Mutations in a minibinder designed against a bacterial HD domain-containing protein

The starting design is an 84-residue minibinder that lays its first two helices against a largely helical face of a bacterial HD domain-containing protein. All structures and binding effects described here are computed, not measured.

Target sequence: MLKDVPFGKPIAEIIRQHHERMDGSGYPRGLKGDDILPEARVLAVADVIEAMASHRPYRAALGLEQALTEIEKGTGTIYDKSVVEAMVRLIRQKEYALPDGTFKA

Starting design: DEDEDEDEDEDERDEREFRRAFFYARLVVELLKEVLSPNNFSPPEKERSKRTVLRILRHIFGRHGGNPYYRRALRYFEDKLFPQ

Backbone model:
């Protein structure tokens, strides 16, 4: 989704960082914790959820639950704890569904 | 490798690509709003983060400028980020 998109400096930095992980195991720079921009921490989680949920188009609820399980395993080490907690609230409280008819205005 | 495209017509592929883009954008927007909801951020900081994400979405969706579904989706997310 975000690869090879030319952006201005603040946005380009967020995109550059969205593969960084909280424990420094990510790339390209190995940034840790608070050195990662908040928006990049959000994109990191969203990217994983979208990729995993899209893997099972006919079992959207199952793919979403599997993605949530993987994100929760990495809480505080790979993924930002606040972001993961927000994701859990969104999925569990808002009955968030995969997009199979979601672009109705 | 070309066999993958032969199982799906162009309209079905385009619709699937739109649905994935919409889902990603919706996830990012809703997640950002939840992360910004605590009082850890000042109003100018919240504004800046929302504008940054909107510019990202404009680039993703703007590549399809002739497609009314993408334009409508972008307006929808702009309204979600800046309700007025």
């Amino acid at each position: 989704m975000l690869k090879d998109v030319p952006f201005g400096k603040p946005i380009a930095e967020i995109i550059r960082q969205h593969h960084e992980r909280m424990d420094g195991s990510g790339y390209p720079r190995g940034l840790k914790g608070d050195d990662i921009l908040p928006e990049a921490r959000v994109l990191a989680v969203a990217d994983v959820i979208e990729a995993m949920a899209s893997h099972r188009p006919y079992r959207a609820a199952l793919g979403l639950e599997q993605a949530l399980t993987e994100i929760e395993k990495g809480t505080g080490t790979i993924y930002d704890k606040s972001v993961v907690e927000a994701m859990v609230r969104l999925i569990r409280q808002k009955e968030y569904a995969l997009p199979d008819g979601t672009f109705k205005a | 490798d070309e066999d993958e495209d032969e199982d799906e017509d162009e309209d079905e592929r385009d619709e699937r690509e739109f649905r994935r883009a919409f889902f990603y954008a919706r996830l990012v927007v809703e997640l950002l709003k939840e992360v910004l909801s605590p009082n850890n951020f000042s109003p100018p900081e919240k504004e800046r983060s929302k504008r940054t994400v909107l510019r990202i979405l404009r680039h993703i969706f703007g590549r399809h400028g002739g497609n009314p579904y993408y334009r409508r989706a972008l307006r929808y997310f702009e309204d979600k980020l800046f309700p007025q």

Binder helix 1 makes most of the interface. F23, Y24, L27, V28, L31 and V35 cover the target helix running through V42, A46 and E50, with some reaching across to target V83, M87 and Y96. Binder R20 and E34 form salt bridges with target E50 and R89, respectively, while helix 2 lies along target F7, I11, I14 and E39. Mutations always refer to the binder, and each mutant is compared with the template, the best design up to that point.

L27E+E30Q is predicted to destabilize the complex severely, leaving no reliable binding mode. In the template, L27 rests against target A46 and I49, and E30 against target L90. Burying a carboxylate among nonpolar side chains is a plausible cost, although the two mutations are not separated.

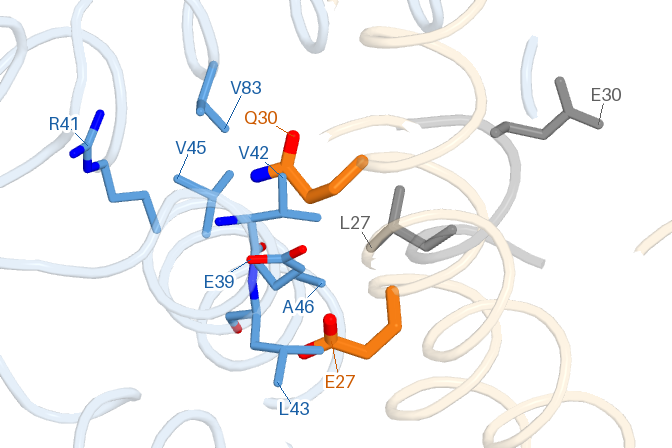
L27E+E30Q, overlaid on the template's pose near target V42, L43 and A46, with old side chains gray, new ones orange and target residues blue. In every panel, a dashed line is a polar contact in that particular model; the description keeps to bonds found in a majority of the models.

With R19N+F22N+E34Q, predicted affinity decreases sharply and the binder cannot be placed with confidence. R19 and F22 both lean on target F103, which the short, polar asparagine would cover poorly. Glutamine also lacks the charge that pairs E34 with target R89. Any of these losses could contribute.

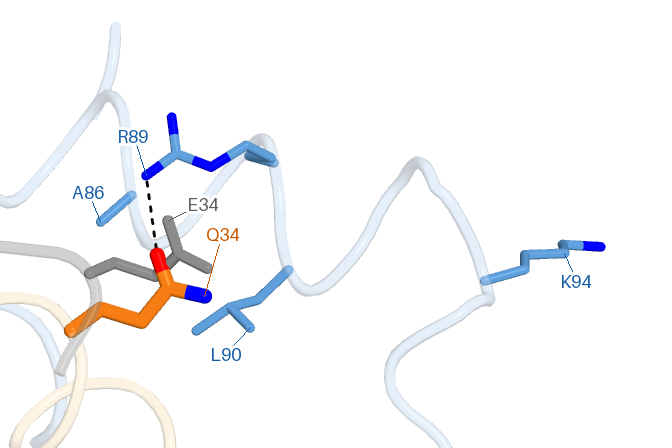
E34Q beside target A86, R89 and L90.

L27N+Y76K is predicted to stabilize the complex and becomes the template. Position 27 exchanges its contacts with target A46 and I49 for one with target M87, so a small, neutral polar side chain can be accommodated here. Position 76, in helix 3, has no persistent target contact before or after. The interface change makes N27 the likelier contributor, but an indirect effect of K76 remains possible.

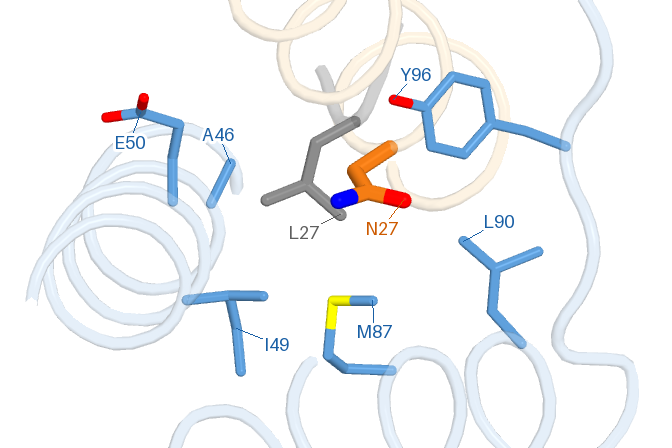
L27N among target A46, I49, M87 and Y96.

R20E+R55K lowers predicted affinity substantially. R20 lies against target S54, whereas E20 makes no lasting contact. K55 still touches target I11, as arginine does, and binder F23 gains a contact with target L64. The charge reversal is the more likely problem, since it brings an acid near target E50.

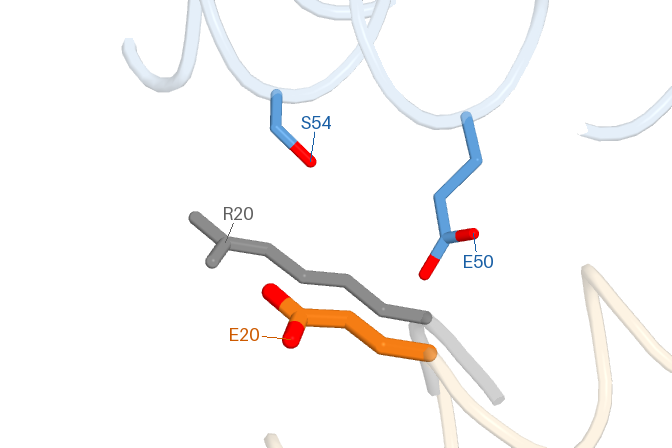
R20E near target E50 and S54.

For R19M+R20K+E30L, the prediction is a strongly destabilized complex with no well-defined arrangement. In this template R19 only grazes target L98 and G101, R20 meets target S54, and E30 meets target L90. Lysine preserves the charge at position 20 and leucine might be expected to suit target L90, so these contacts offer no clear explanation.

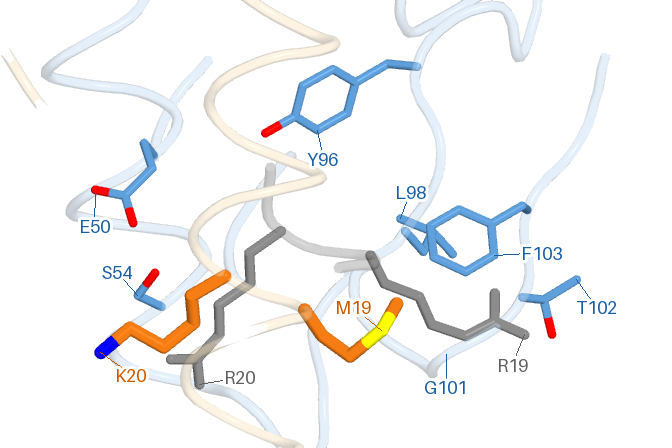
R19M and R20K near target E50, S54, L98 and G101.

I56L leaves predicted affinity essentially unchanged, and the template is retained. Isoleucine touches target I11 and I14, while leucine keeps I11 and reaches target L43 instead. Binder N27 also gains a hydrogen bond to target Y96, without net benefit. This hydrophobic patch appears to accept either shape of aliphatic side chain.

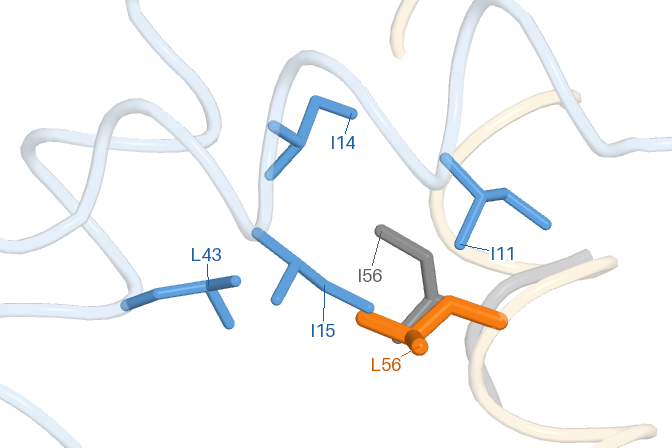
I56L among target I11, I14 and L43.

D14V+S49V+R55Y is predicted to destabilize the complex greatly, and no dependable docking emerges. D14 has no regular target contact, but S49 hydrogen-bonds to target E39 and R55 lies against target I11. Valine cannot replace the serine hydroxyl, and tyrosine may fit poorly beside I11; their individual effects are unresolved.

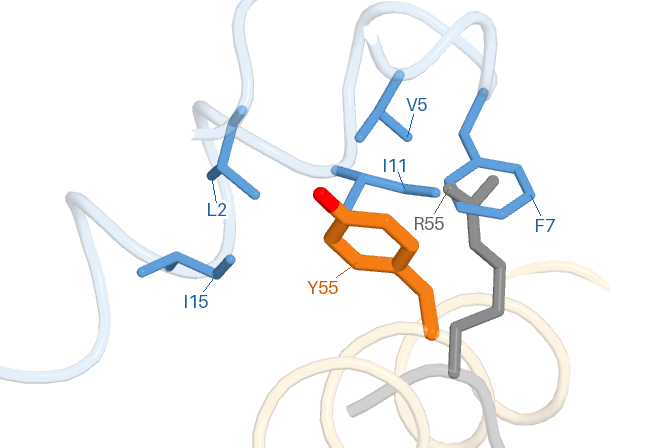
R55Y near target V5, F7 and I11.

Y24W increases predicted affinity and is carried forward. Tyrosine contacts target A46, D47 and E50 and hydrogen-bonds to D47. Tryptophan keeps a hydrogen bond to D47 and the contacts with A46 and E50, while extending to target M1, L2 and L43. Binder N27 also gains a hydrogen bond to target Y96. The larger indole ring probably helps by covering more nonpolar surface while still supplying a hydrogen-bond donor.

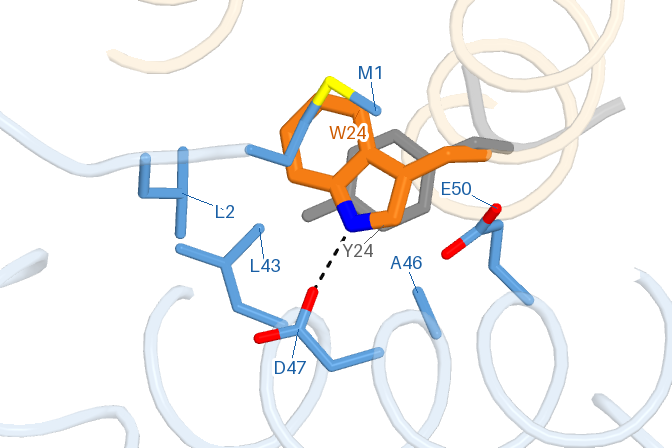
Y24W among target M1, L2, L43, A46, D47 and E50.

Predicted affinity decreases steeply with A21I+L31Y, which has no trustworthy bound geometry. A21 only brushes target M1, whereas L31 occupies a hydrophobic pocket formed by target V42, V45, V83, A86 and M87. Tyrosine may be too large and polar for that pocket, though the added bulk of I21 could also interfere.

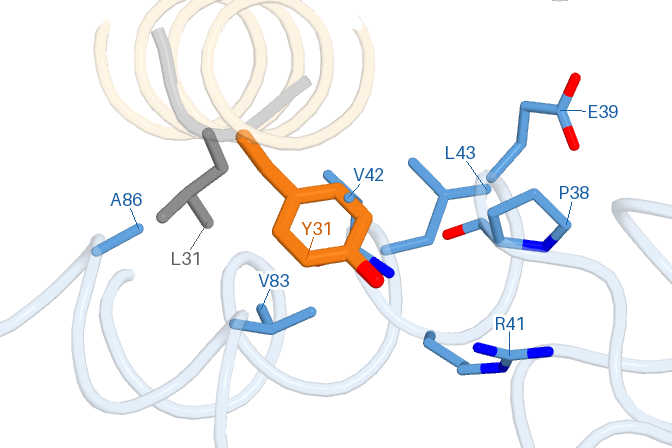
L31Y, overlaid on the template's pose near target V42, V83 and A86.

R20K+V53S+R63V is predicted to destabilize the complex markedly, leaving the binder's position uncertain. In the current template, R20 forms a salt bridge with target E50 and touches target S54, V53 meets target E39, and R63 skims target M1 and K3. Lysine may not reproduce the reach and hydrogen bonding of arginine, but here again R20K is accompanied by other mutations.

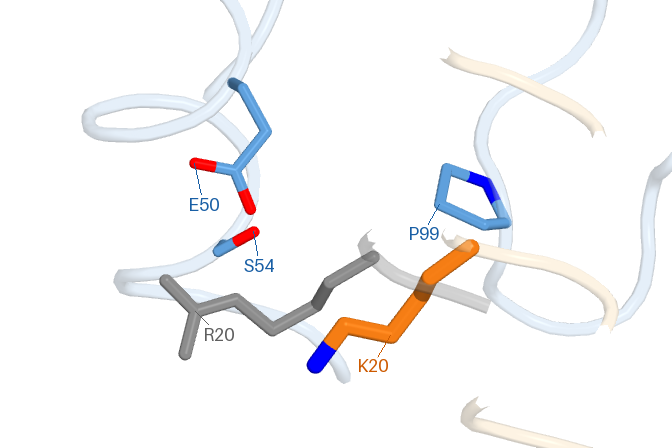
R20K beside target E50, S54 and P99.

With D5R+V35L+T52N, predicted affinity increases, and this mutant becomes the template. L35 keeps the valine's contacts with target V42 and V83 and adds target P38. N52 stays against target I11 and I14 while gaining a hydrogen bond to target E39. Binder V28 and L32 also come into contact with target V42. Position 5 makes no sustained contact in either form. Fuller packing and the new hydrogen bond are both plausible sources of the gain.

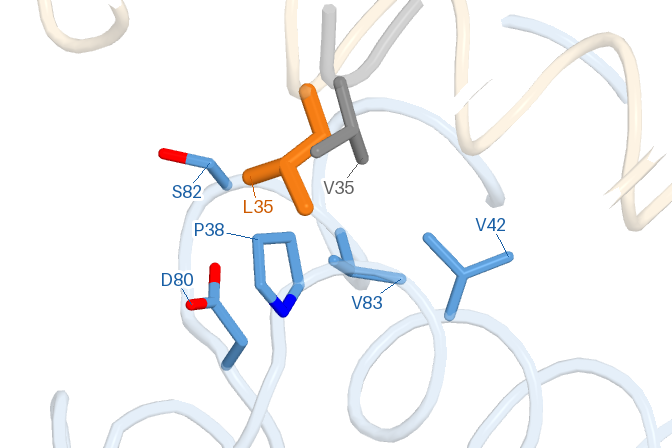
V35L beside target P38, V42 and V83.

R55A has little effect on predicted affinity and is not adopted. Alanine still touches target I11, although binder L35 loses its contact with target V42. The long, charged side chain therefore seems dispensable, which supports R20E as the main liability in the earlier R20E+R55K mutant.

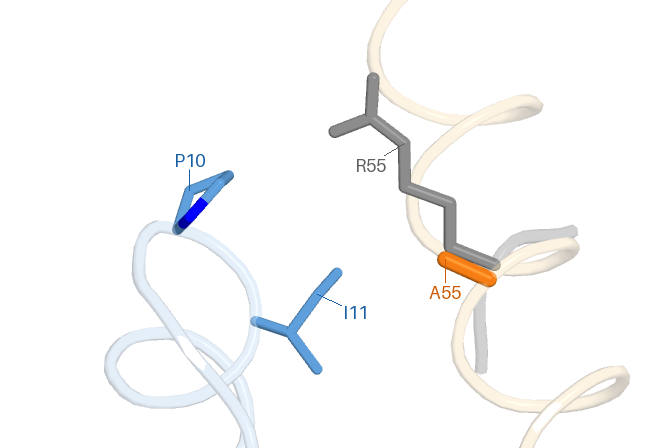
R55A beside target P10 and I11.

A73R produces a large decrease in predicted affinity, with no convincing placement on the target. A73 sits in helix 3 and makes no consistent target contact, so the interface does not explain the result. One possibility is that arginine disrupts packing between the binder's own helices.

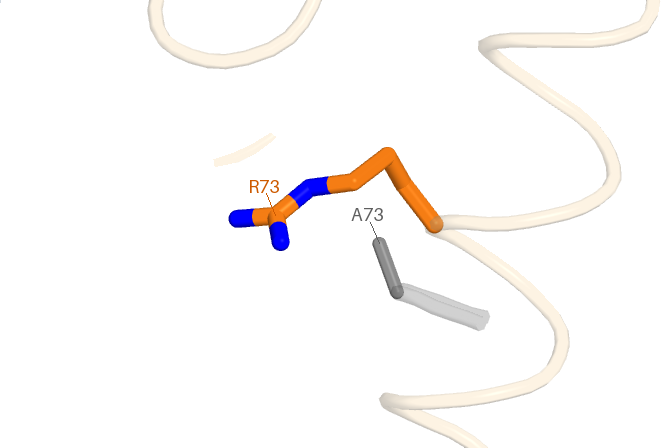
A73R, overlaid on the template's pose, with no target residue near enough to be drawn.

I56T is predicted to destabilize the complex considerably. Position 56 moves from target I11 to target I15 as the binder shifts. In helix 1, R20 loses target S54, F23 loses target Y96 and W24 loses target M1. New contacts, from W24 to target D47 and from N27 and E30 to target Y96, evidently do not compensate. Since leucine is tolerated, the smaller, polar threonine probably fails to anchor helix 2 on this hydrophobic patch.

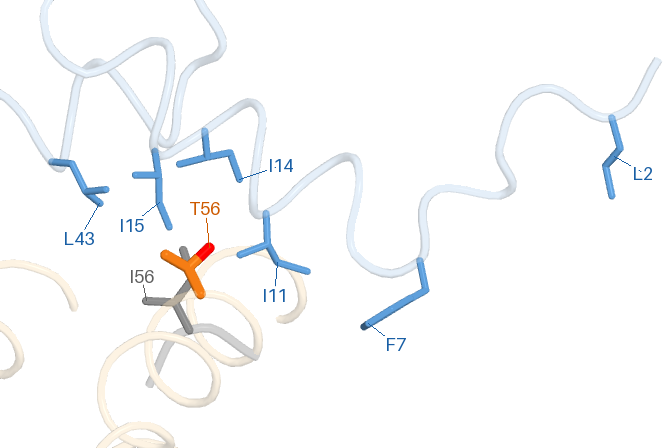
I56T among target I11, I14 and I15.

Under F41E, predicted affinity decreases drastically and the mode of binding becomes unclear. F41, in the loop between helices 1 and 2, rests on target P38. Aromatic rings stack well against proline, whereas glutamate offers little nonpolar surface and may be repelled by neighboring target E39.

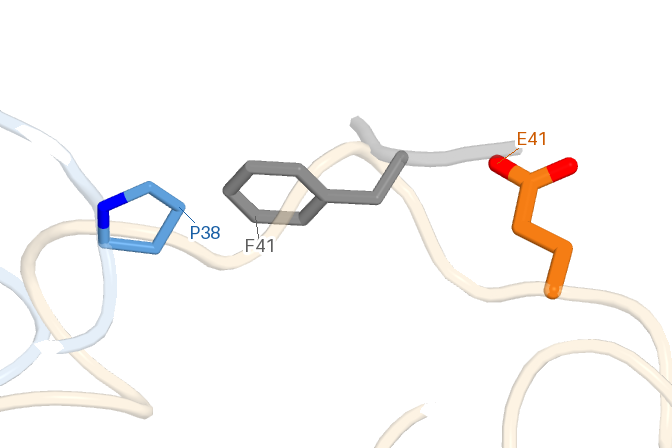
F41E, overlaid on the template's pose beside target P38.

R26Q+A73R is predicted to destabilize the complex heavily, again without a credible bound arrangement. R26 lies against target Y96 and hydrogen-bonds to the backbone of target A97, interactions the shorter glutamine might not maintain. However, A73R alone has a similar outcome, so the effect of R26Q cannot be judged.

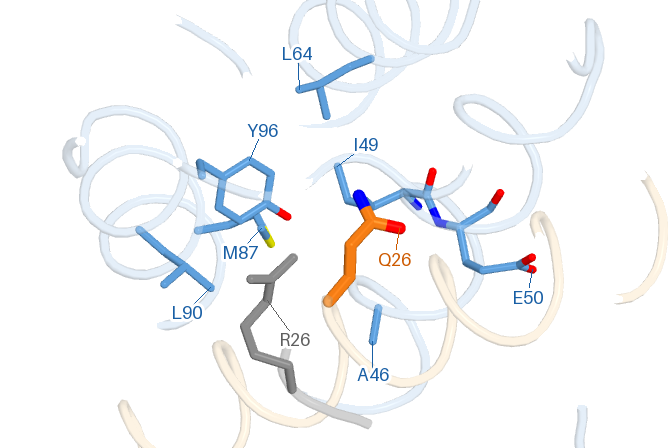
R26Q, overlaid on the template's pose near target L90 and Y96.

The best design overall is the template established by D5R+V35L+T52N, carrying D5R+Y24W+L27N+V35L+T52N+Y76K relative to the start. Its predicted affinity is much higher than that of the starting design, and its interface is modelled with confidence.

Final design: DEDEREDEDEDERDEREFRRAFFWARNVVELLKELLSPNNFSPPEKERSKRNVLRILRHIFGRHGGNPYYRRALRKFEDKLFPQ

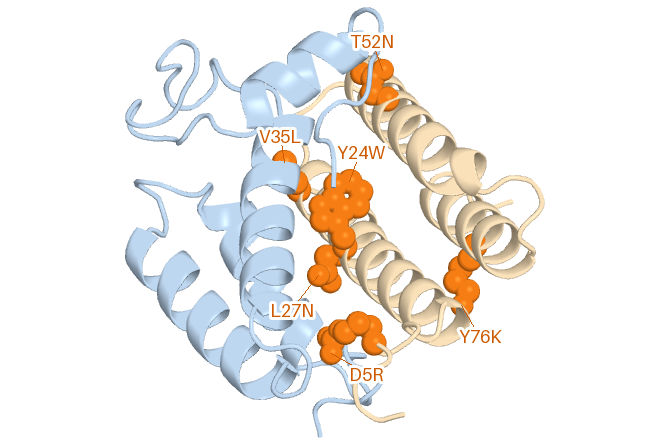
The final complex, with the target pale blue, the binder pale orange and side chains that differ from the start shown as orange spheres.

The predictions favor a hydrophobic face on binder helix 1, with F23 against target I49, Y96 and L98, and aliphatic V28, L31, L32 and L35 around target V42. Position 24 benefits from a large aromatic that also donates a hydrogen bond to target D47. Beyond this helix, the models favor keeping F41 against target P38 and isoleucine or leucine at position 56 against target I11, while position 55 tolerates alanine.

The favored polar residues each have a partner: binder R20 with target E50, R26 with the target A97 backbone, N27 with target Y96, E34 with target R89, and S49 and N52 with target E39. None of these is tested by a single mutation. The clearest changes to avoid are threonine at binder position 56, glutamate at 41 and arginine at 73. Combined mutants also caution, less conclusively, against an acid at 27, tyrosine at 31 and replacement of R20.